Shaping an antibody Fv against YtxJ

The target is YtxJ, a redox-active protein of the bacillithiol system from Eubacteriales. The site considered here spans helices, strands and loops, and mixes charged side chains with hydrophobic ones.

Target sequence: MPEFKEITISEELEEILKESSRRKILLFKHSTSCPVSARAWKEVQDFINENSEDVLVTMVKVIESRPVSNQAAEDLGVKHQSPQVLLISDGKVIWHTSHQAVTQDNIKKALVGESLPFNLNL

Starting antibody: VH: QVQLVESGGGVVQPGGSLRLSCAASGFEDGFYQMHWVRQVPGKGLEWVAIIYGSGRLKYYADSVQGRFTISRDNSKKTLFLRMNSLRAEDTAVYYCAKDEAFILGLAYWGQGTLVTVSS VL: DIQMTQSPSTLSASVGDRVTITCRASQGSYRLLAWYQQKPGKAPKLLIYKASELESGVPSRFSGSGSGTEFTLTITSLQPEDFATYYCQQAGIKDTFGQGTKVEIK

Co-folded model of the target and the binder:
Amino acid sequence: MPEFKEITISEELEEILKESSRRKILLFKHSTSCPVSARAWKEVQDFINENSEDVLVTMVKVIESRPVSNQAAEDLGVKHQSPQVLLISDGKVIWHTSHQAVTQDNIKKALVGESLPFNLNL
Amino acid sequence: QVQLVESGGGVVQPGGSLRLSCAASGFEDGFYQMHWVRQVPGKGLEWVAIIYGSGRLKYYADSVQGRFTISRDNSKKTLFLRMNSLRAEDTAVYYCAKDEAFILGLAYWGQGTLVTVSS
Amino acid sequence: DIQMTQSPSTLSASVGDRVTITCRASQGSYRLLAWYQQKPGKAPKLLIYKASELESGVPSRFSGSGSGTEFTLTITSLQPEDFATYYCQQAGIKDTFGQGTKVEIK
Repeated sequence: MPEFKEITISEELEEILKESSRRKILLFKHSTSCPVSARAWKEVQDFINENSEDVLVTMVKVIESRPVSNQAAEDLGVKHQSPQVLLISDGKVIWHTSHQAVTQDNIKKALVGESLPFNLNL
Repeated sequence: QVQLVESGGGVVQPGGSLRLSCAASGFEDGFYQMHWVRQVPGKGLEWVAIIYGSGRLKYYADSVQGRFTISRDNSKKTLFLRMNSLRAEDTAVYYCAKDEAFILGLAYWGQGTLVTVSS
Repeated sequence: DIQMTQSPSTLSASVGDRVTITCRASQGSYRLLAWYQQKPGKAPKLLIYKASELESGVPSRFSGSGSGTEFTLTITSLQPEDFATYYCQQAGIKDTFGQGTKVEIK
């Protein structure tokens, strides 16, 4: 099962960005009072429970932890959305999606796309 | 049109200090991850430092760790490199360069500024 | 730190030749590889990112490939403007450049 962690302070964001040099990080931006975000959160929870990928799944609550959510957009260069997932490798966002496209299936596809380089046997 | 212009290069003695600037213009909201890269004339490229959009995260090449400080002023869209305890091997053309989201490579470069460290 | 080793260091070729430059990383990782072209007195120009993606405006005779720790840049029909020095780069938290490959006219 993928590991899960909620982040609430800038230092935790900075730690997961550093950890992204060792394994991929999925960062979920969650709006706790939004039905679209609640559905997206269910998709992320199902991904955690039903999959075995070596990925750290993290979440930031975009209102309760707004400074951390804002720092993520500033540092990673991806316009804020909620709900939003960002797939992070080695300090860079390699894929992201938002709203209705936040699904377990799309997360799996993004992970597979990144682990199978275009010219594997060249 | 994105444009990066370096300034502040010059001649300094070993042990001296210098501050480089990079003025950025022509981008919408993308003054996020910025780099310094240097090149000894006639030699290869050497990455020096990166600073992330918030200015809180910074990383340095081992060769400059503890001597150089990267910083930014987002309101002026300006990147800085403070170089202390300069050595002869720091002599190089210094480029600022900009990463762009989803490209994951240095798509924009300035023309460089020369730093010469000699006695 | 990741070391990037390019080969060859210098390559002599004629217009129309197929040219291949290789880049080896000291360890395999999730890191993305970029290729740059640099002409004397000019800043480097990004050619390839994510190992195989062509930057906007780069001719289709350039291509990149690779997996694990080994990557290649290929020019399928060398043109006069392609005589330059080429660098690979491991993109990431700490970037690392290869030492360069000079492509010269034969």

Antibody residues are marked VH or VL, and unmarked residues belong to the target. Numbering runs sequentially along each chain. All structures and binding effects here are computed predictions, not measurements. Each design adds swaps to the working design, the best so far, beginning with the starting antibody.

What comes of VH H35→K + VL L32→F? The histidine only grazes K92, as the leucine does I94. The pair is predicted to strengthen binding and gives the new working design. VL F32 rests against I94, although VH L104 loses its contact there, and VH R56 reaches S10. The larger ring plausibly covers the hydrophobic I94 better, but the swaps are not tested apart, and VH K35 sits near the like-charged K92 with no obvious benefit.

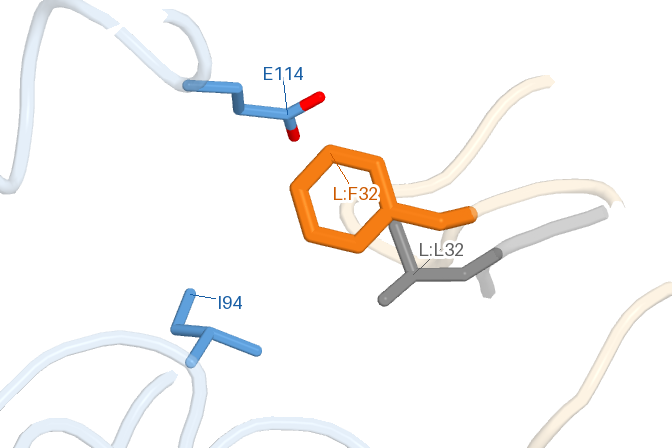
VL L32→F beside I94 and E114, with the old side chain gray, the new one orange and target residues blue. The close-ups each come from a single predicted structure, whose polar contacts are dashed; the text goes by what most predictions agree on, which may be fewer bonds.

How does VH Q33→R + VL R31→Y fare? VH Q33 hydrogen-bonds to K92 and the backbone of D75 and G91, while VL R31 forms a salt bridge with D90. By the model, this design is much less likely to bind. VH R33 only brushes the target, and VL Y31 finds no lasting partner. Losing polar links on both chains probably explains the drop.

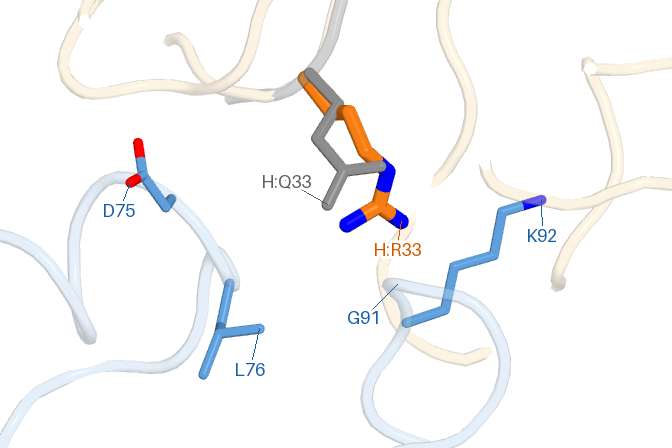
VH Q33→R with D75, L76, G91 and K92.

What about VL Y30→I + VL I93→L? The tyrosine lightly touches S89 and E114, and the isoleucine lies against D90 and G91, bonding to D90 through its backbone. Predicted binding strengthens, and both swaps join the working design. VL I30 has no steady contact, but VL L93 meets K18, S21 and D90, and the VL G92 backbone bonds to K92. Leucine's different branching may help it reach the helix, apparently offsetting several lost hydrogen bonds and the lost salt bridge from VH D99 to K92.

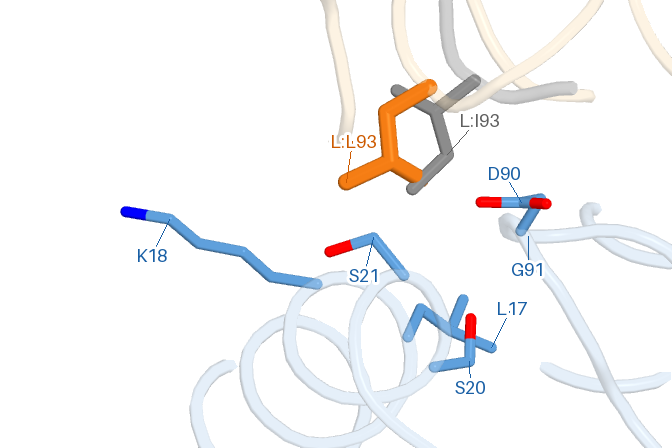
VL I93→L among K18, S21, D90 and G91.

Does VH F31→D + VL G92→T change anything? The phenylalanine has no regular partner on the target, and the glycine has its backbone bond to K92. The swaps are predicted to weaken binding. VL T92 keeps that bond and touches D90, while VH D31 makes no steady contact. Elsewhere VH Q33 loses its bond to D75, which may account for the cost.

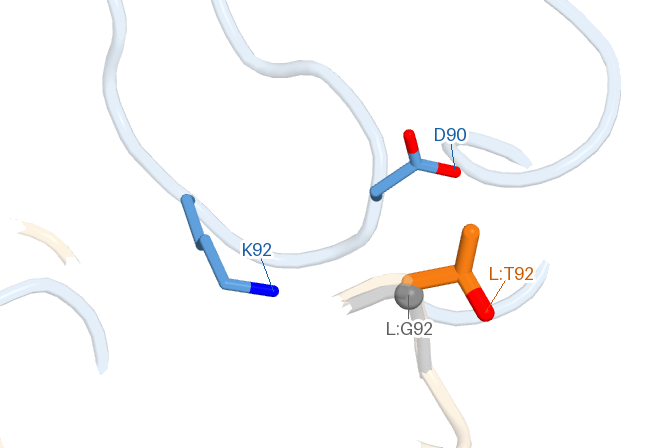
VL G92→T next to D90 and K92.

What happens with VL F32→Y + VL G92→S? The ring now sits against D90, K92 and I94, and the glycine bonds to K92. The model finds this design less likely to bind. VL Y32 contacts D90 and hydrogen-bonds to S89, leaving K92 and I94, and VL S92 loses the backbone bond. Although VH D99 regains its salt bridge, the new polar contacts seem a poor trade.

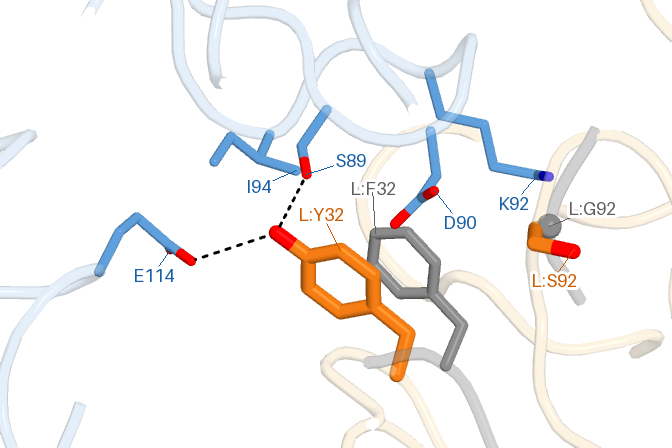
VL F32→Y + VL G92→S near S89, D90, K92 and I94.

Where does VH Q33→G + VH G53→Y lead? The glutamine bonds to the backbone of D75 and G91, and the glycine's own backbone bonds to D75. Binding is predicted to weaken sharply. The model cannot place the antibody reliably, so new contacts are unknown. Removing the glutamine's amide while adding bulk beside D75 is a plausible cause.

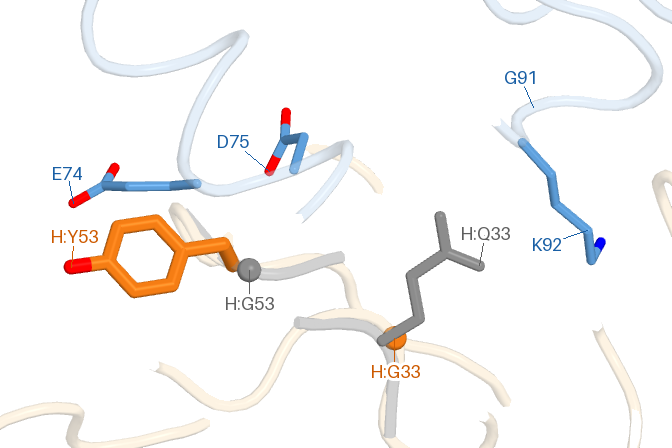
VH Q33→G + VH G53→Y laid onto the working design's pose, with E74, D75, G91 and K92.

What is the effect of VH Y52→L + VH S54→L? The tyrosine lies over D75 and G91, and the serine touches Q71 and hydrogen-bonds to D75 through both backbone and side chain. This design is far less likely to bind, by the model, and no trustworthy arrangement emerges. Leucine cannot replace the serine's hydroxyl bond, which may be part of the reason.

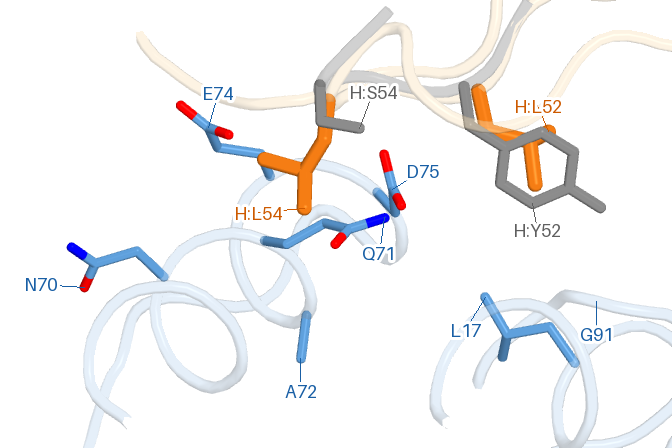
VH Y52→L + VH S54→L superimposed on the working design's pose, near Q71, D75 and G91.

How about VH G53→Q + VH F102→N? The glycine bonds to D75, and the phenylalanine nestles against V78, V93 and H96. Predicted binding is much weaker. VH Q53 keeps the backbone bond and touches E74, but VH N102 merely skims G77, and VH Q33 loses its bond to D75. A small polar amide is probably ill suited to the largely hydrophobic patch.

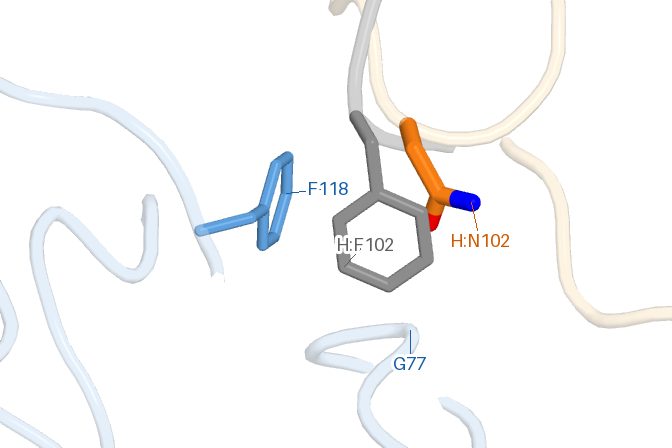
VH F102→N with G77 and F118, the working design laid onto the new pose.

What does VH Y32→G + VL R31→L do? The tyrosine lies along D75, L76 and G77, and the arginine now sits near the like-charged K24. Predicted binding is about the same, so the working design stands. VH G32 and VL L31 make only glancing contacts, while VH Y52 gains L17. Either both old residues matter little, or relief from repulsion offsets the lost ring.

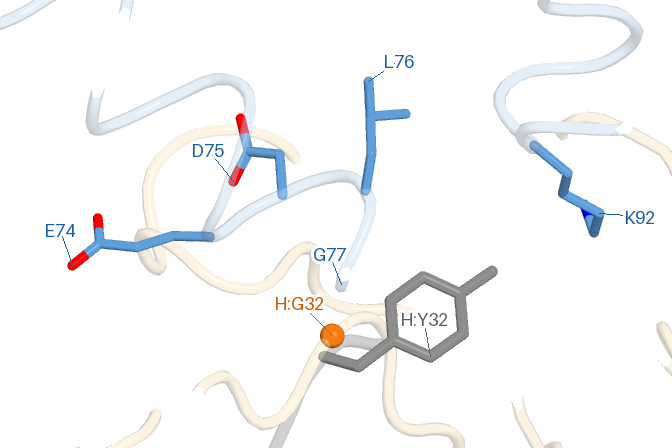
VH Y32→G alongside D75, L76 and G77.

And VH G53→Q + VH F102→G? The old residues supply the backbone bond to D75 and the ring against V78, V93 and H96. The model makes binding far less likely. VH Q53 again keeps its bond and meets E74, while VH G102 only grazes L120 and L122. Uncovering the hydrophobic patch is a likely cause, though a cost from the glutamine cannot be excluded.

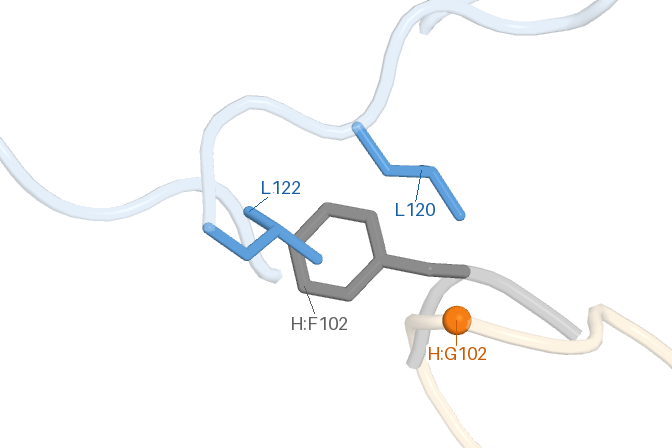
VH F102→G with L120 and L122, the working design overlaid on the new pose.

What follows from VH G53→Y + VL L93→M? The glycine bonds to D75, and the leucine contacts K18, S21 and D90. The pair is predicted to weaken binding greatly, and the antibody shifts on the target. VH Y53 retains the bond and touches E74, while VL M93 leaves the helix, lying against D90 and G91 with a backbone bond to D90. Some polar links return, but VH Y32 loses D75 and L76. Bulk at VH position 53 may force a poorer seating, though either swap could be responsible.

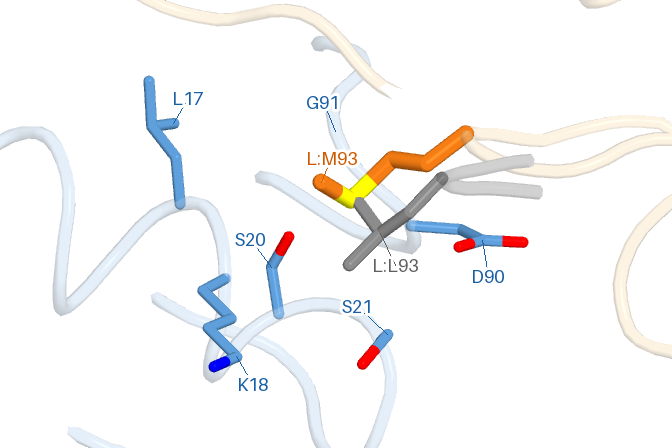
VL L93→M amid K18, S21, D90 and G91.

How does VH Y32→F + VH Y52→N turn out? The first tyrosine contacts D75, L76 and G77, and the second D75 and G91. Modelled binding falls steeply, with no dependable structure to inspect. Since an earlier design tolerates glycine at VH position 32, suspicion falls mainly on losing the VH Y52 ring.

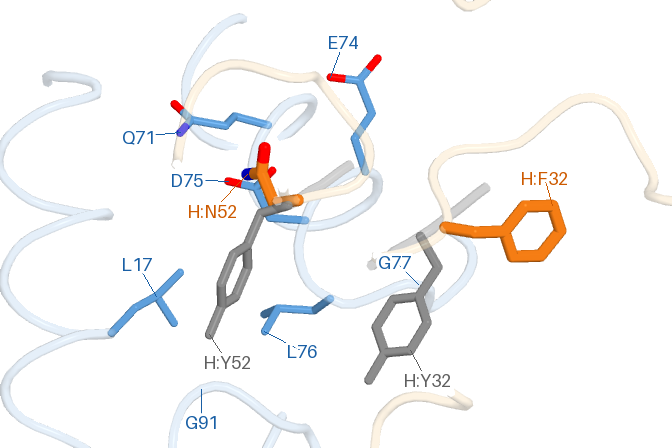
VH Y32→F + VH Y52→N placed on the working design's pose, with D75, L76, G77 and G91.

What of VH Q33→R + VH G53→Q? Both old residues hydrogen-bond to D75, and the glutamine also to G91. By the model, binding becomes much less likely, and the antibody's placement is uncertain. Longer side chains may disrupt the close network around D75.

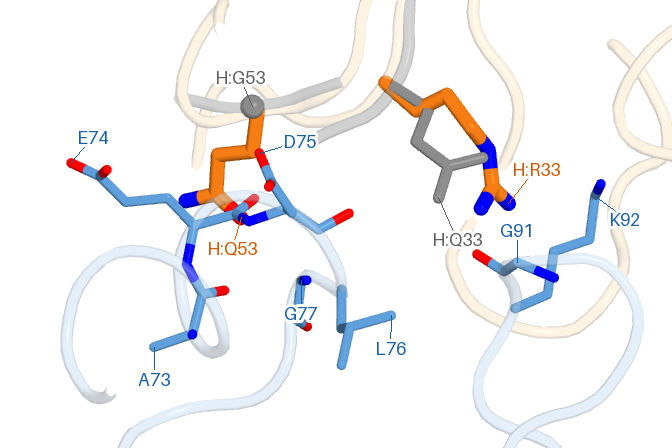
VH Q33→R + VH G53→Q set onto the working design's pose, near E74, D75, G91 and K92.

Does VH S54→E + VH G55→A make a difference? The serine touches Q71 and bonds to D75, which the glycine just brushes. A large weakening is predicted, and the model settles on no clear complex. Glutamate would replace a hydrogen-bond donor with a negative charge beside D75, so repulsion is a reasonable guess.

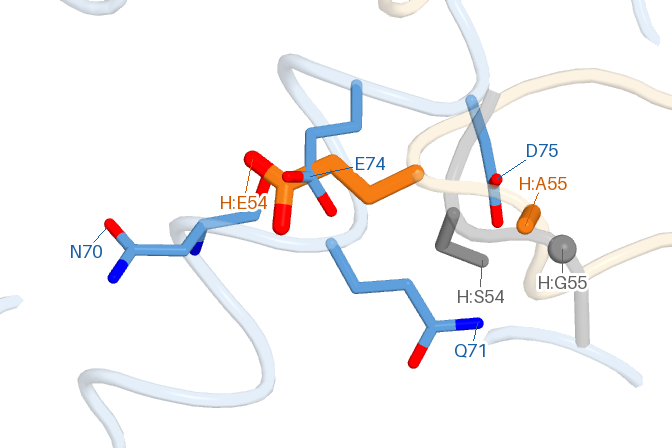
VH S54→E + VH G55→A mapped onto the working design's pose, beside Q71, E74 and D75.

What results from VH G53→N + VL G92→F? These glycines bond through their backbones to D75 and K92, respectively. The design is far less likely to bind in the model, which offers no reliable contacts to explain why. Both loops may depend on glycine's small size or backbone freedom.

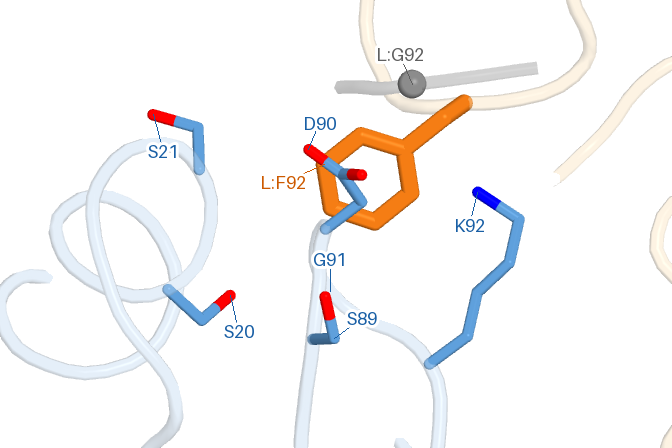
VL G92→F laid onto the working design's pose, with S21, D90, G91 and K92.

How does VH R56→L + VH F102→L compare? The arginine touches S10 and forms salt bridges with E11 and E14, and the phenylalanine covers V78, V93 and H96. The swaps are predicted to weaken binding severely. VH L56 contacts Q71 instead, and VH L102 keeps V93 and H96 but loses V78. Lost charge pairing and reduced hydrophobic cover probably both contribute.

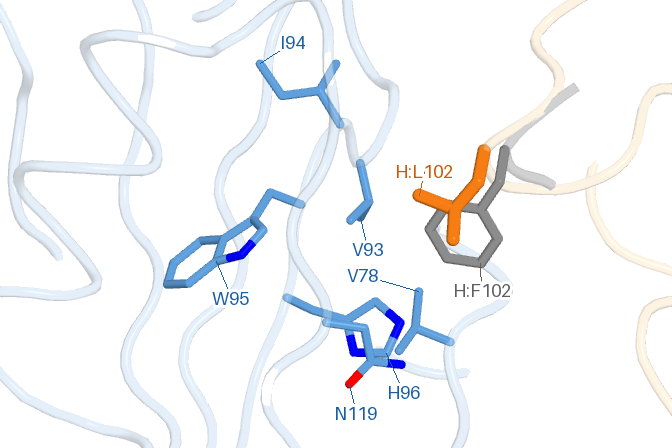
VH F102→L facing V78, V93 and H96.

The best design overall carries VH H35→K + VL Y30→I + VL L32→F + VL I93→L. It is predicted to bind more strongly than the start, with a confidently modelled interface.

Final sequence: VH: QVQLVESGGGVVQPGGSLRLSCAASGFEDGFYQMKWVRQVPGKGLEWVAIIYGSGRLKYYADSVQGRFTISRDNSKKTLFLRMNSLRAEDTAVYYCAKDEAFILGLAYWGQGTLVTVSS VL: DIQMTQSPSTLSASVGDRVTITCRASQGSIRFLAWYQQKPGKAPKLLIYKASELESGVPSRFSGSGSGTEFTLTITSLQPEDFATYYCQQAGLKDTFGQGTKVEIK

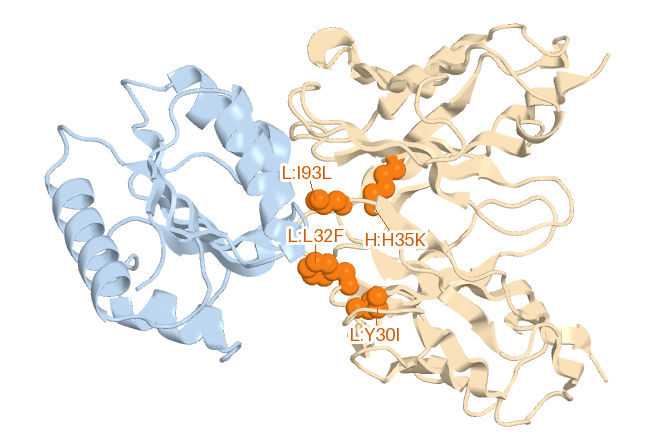
The whole final complex, with the target pale blue, the antibody pale orange and side chains that differ from the start as orange spheres.

Because the swaps come in pairs, preferences at single positions remain inferences. Around D75 and G91, the predictions favor the amide of VH Q33, the ring of VH Y52, the compact VH G53 and the hydroxyl of VH S54. They favor a positive VH R56 facing E11 and E14, and an aromatic VH F102 over V78, V93 and H96. On the other chain, they favor VL F32 against I94, a small VL G92 beside K92, and VL L93 reaching K18 and S21. VH position 32 and VL positions 30 and 31 appear more forgiving. The predictions argue against crowding D75 or placing negative charge beside it, enlarging VH G53 or VL G92, shrinking VH Y52 or VH F102, and removing the charge of VH R56.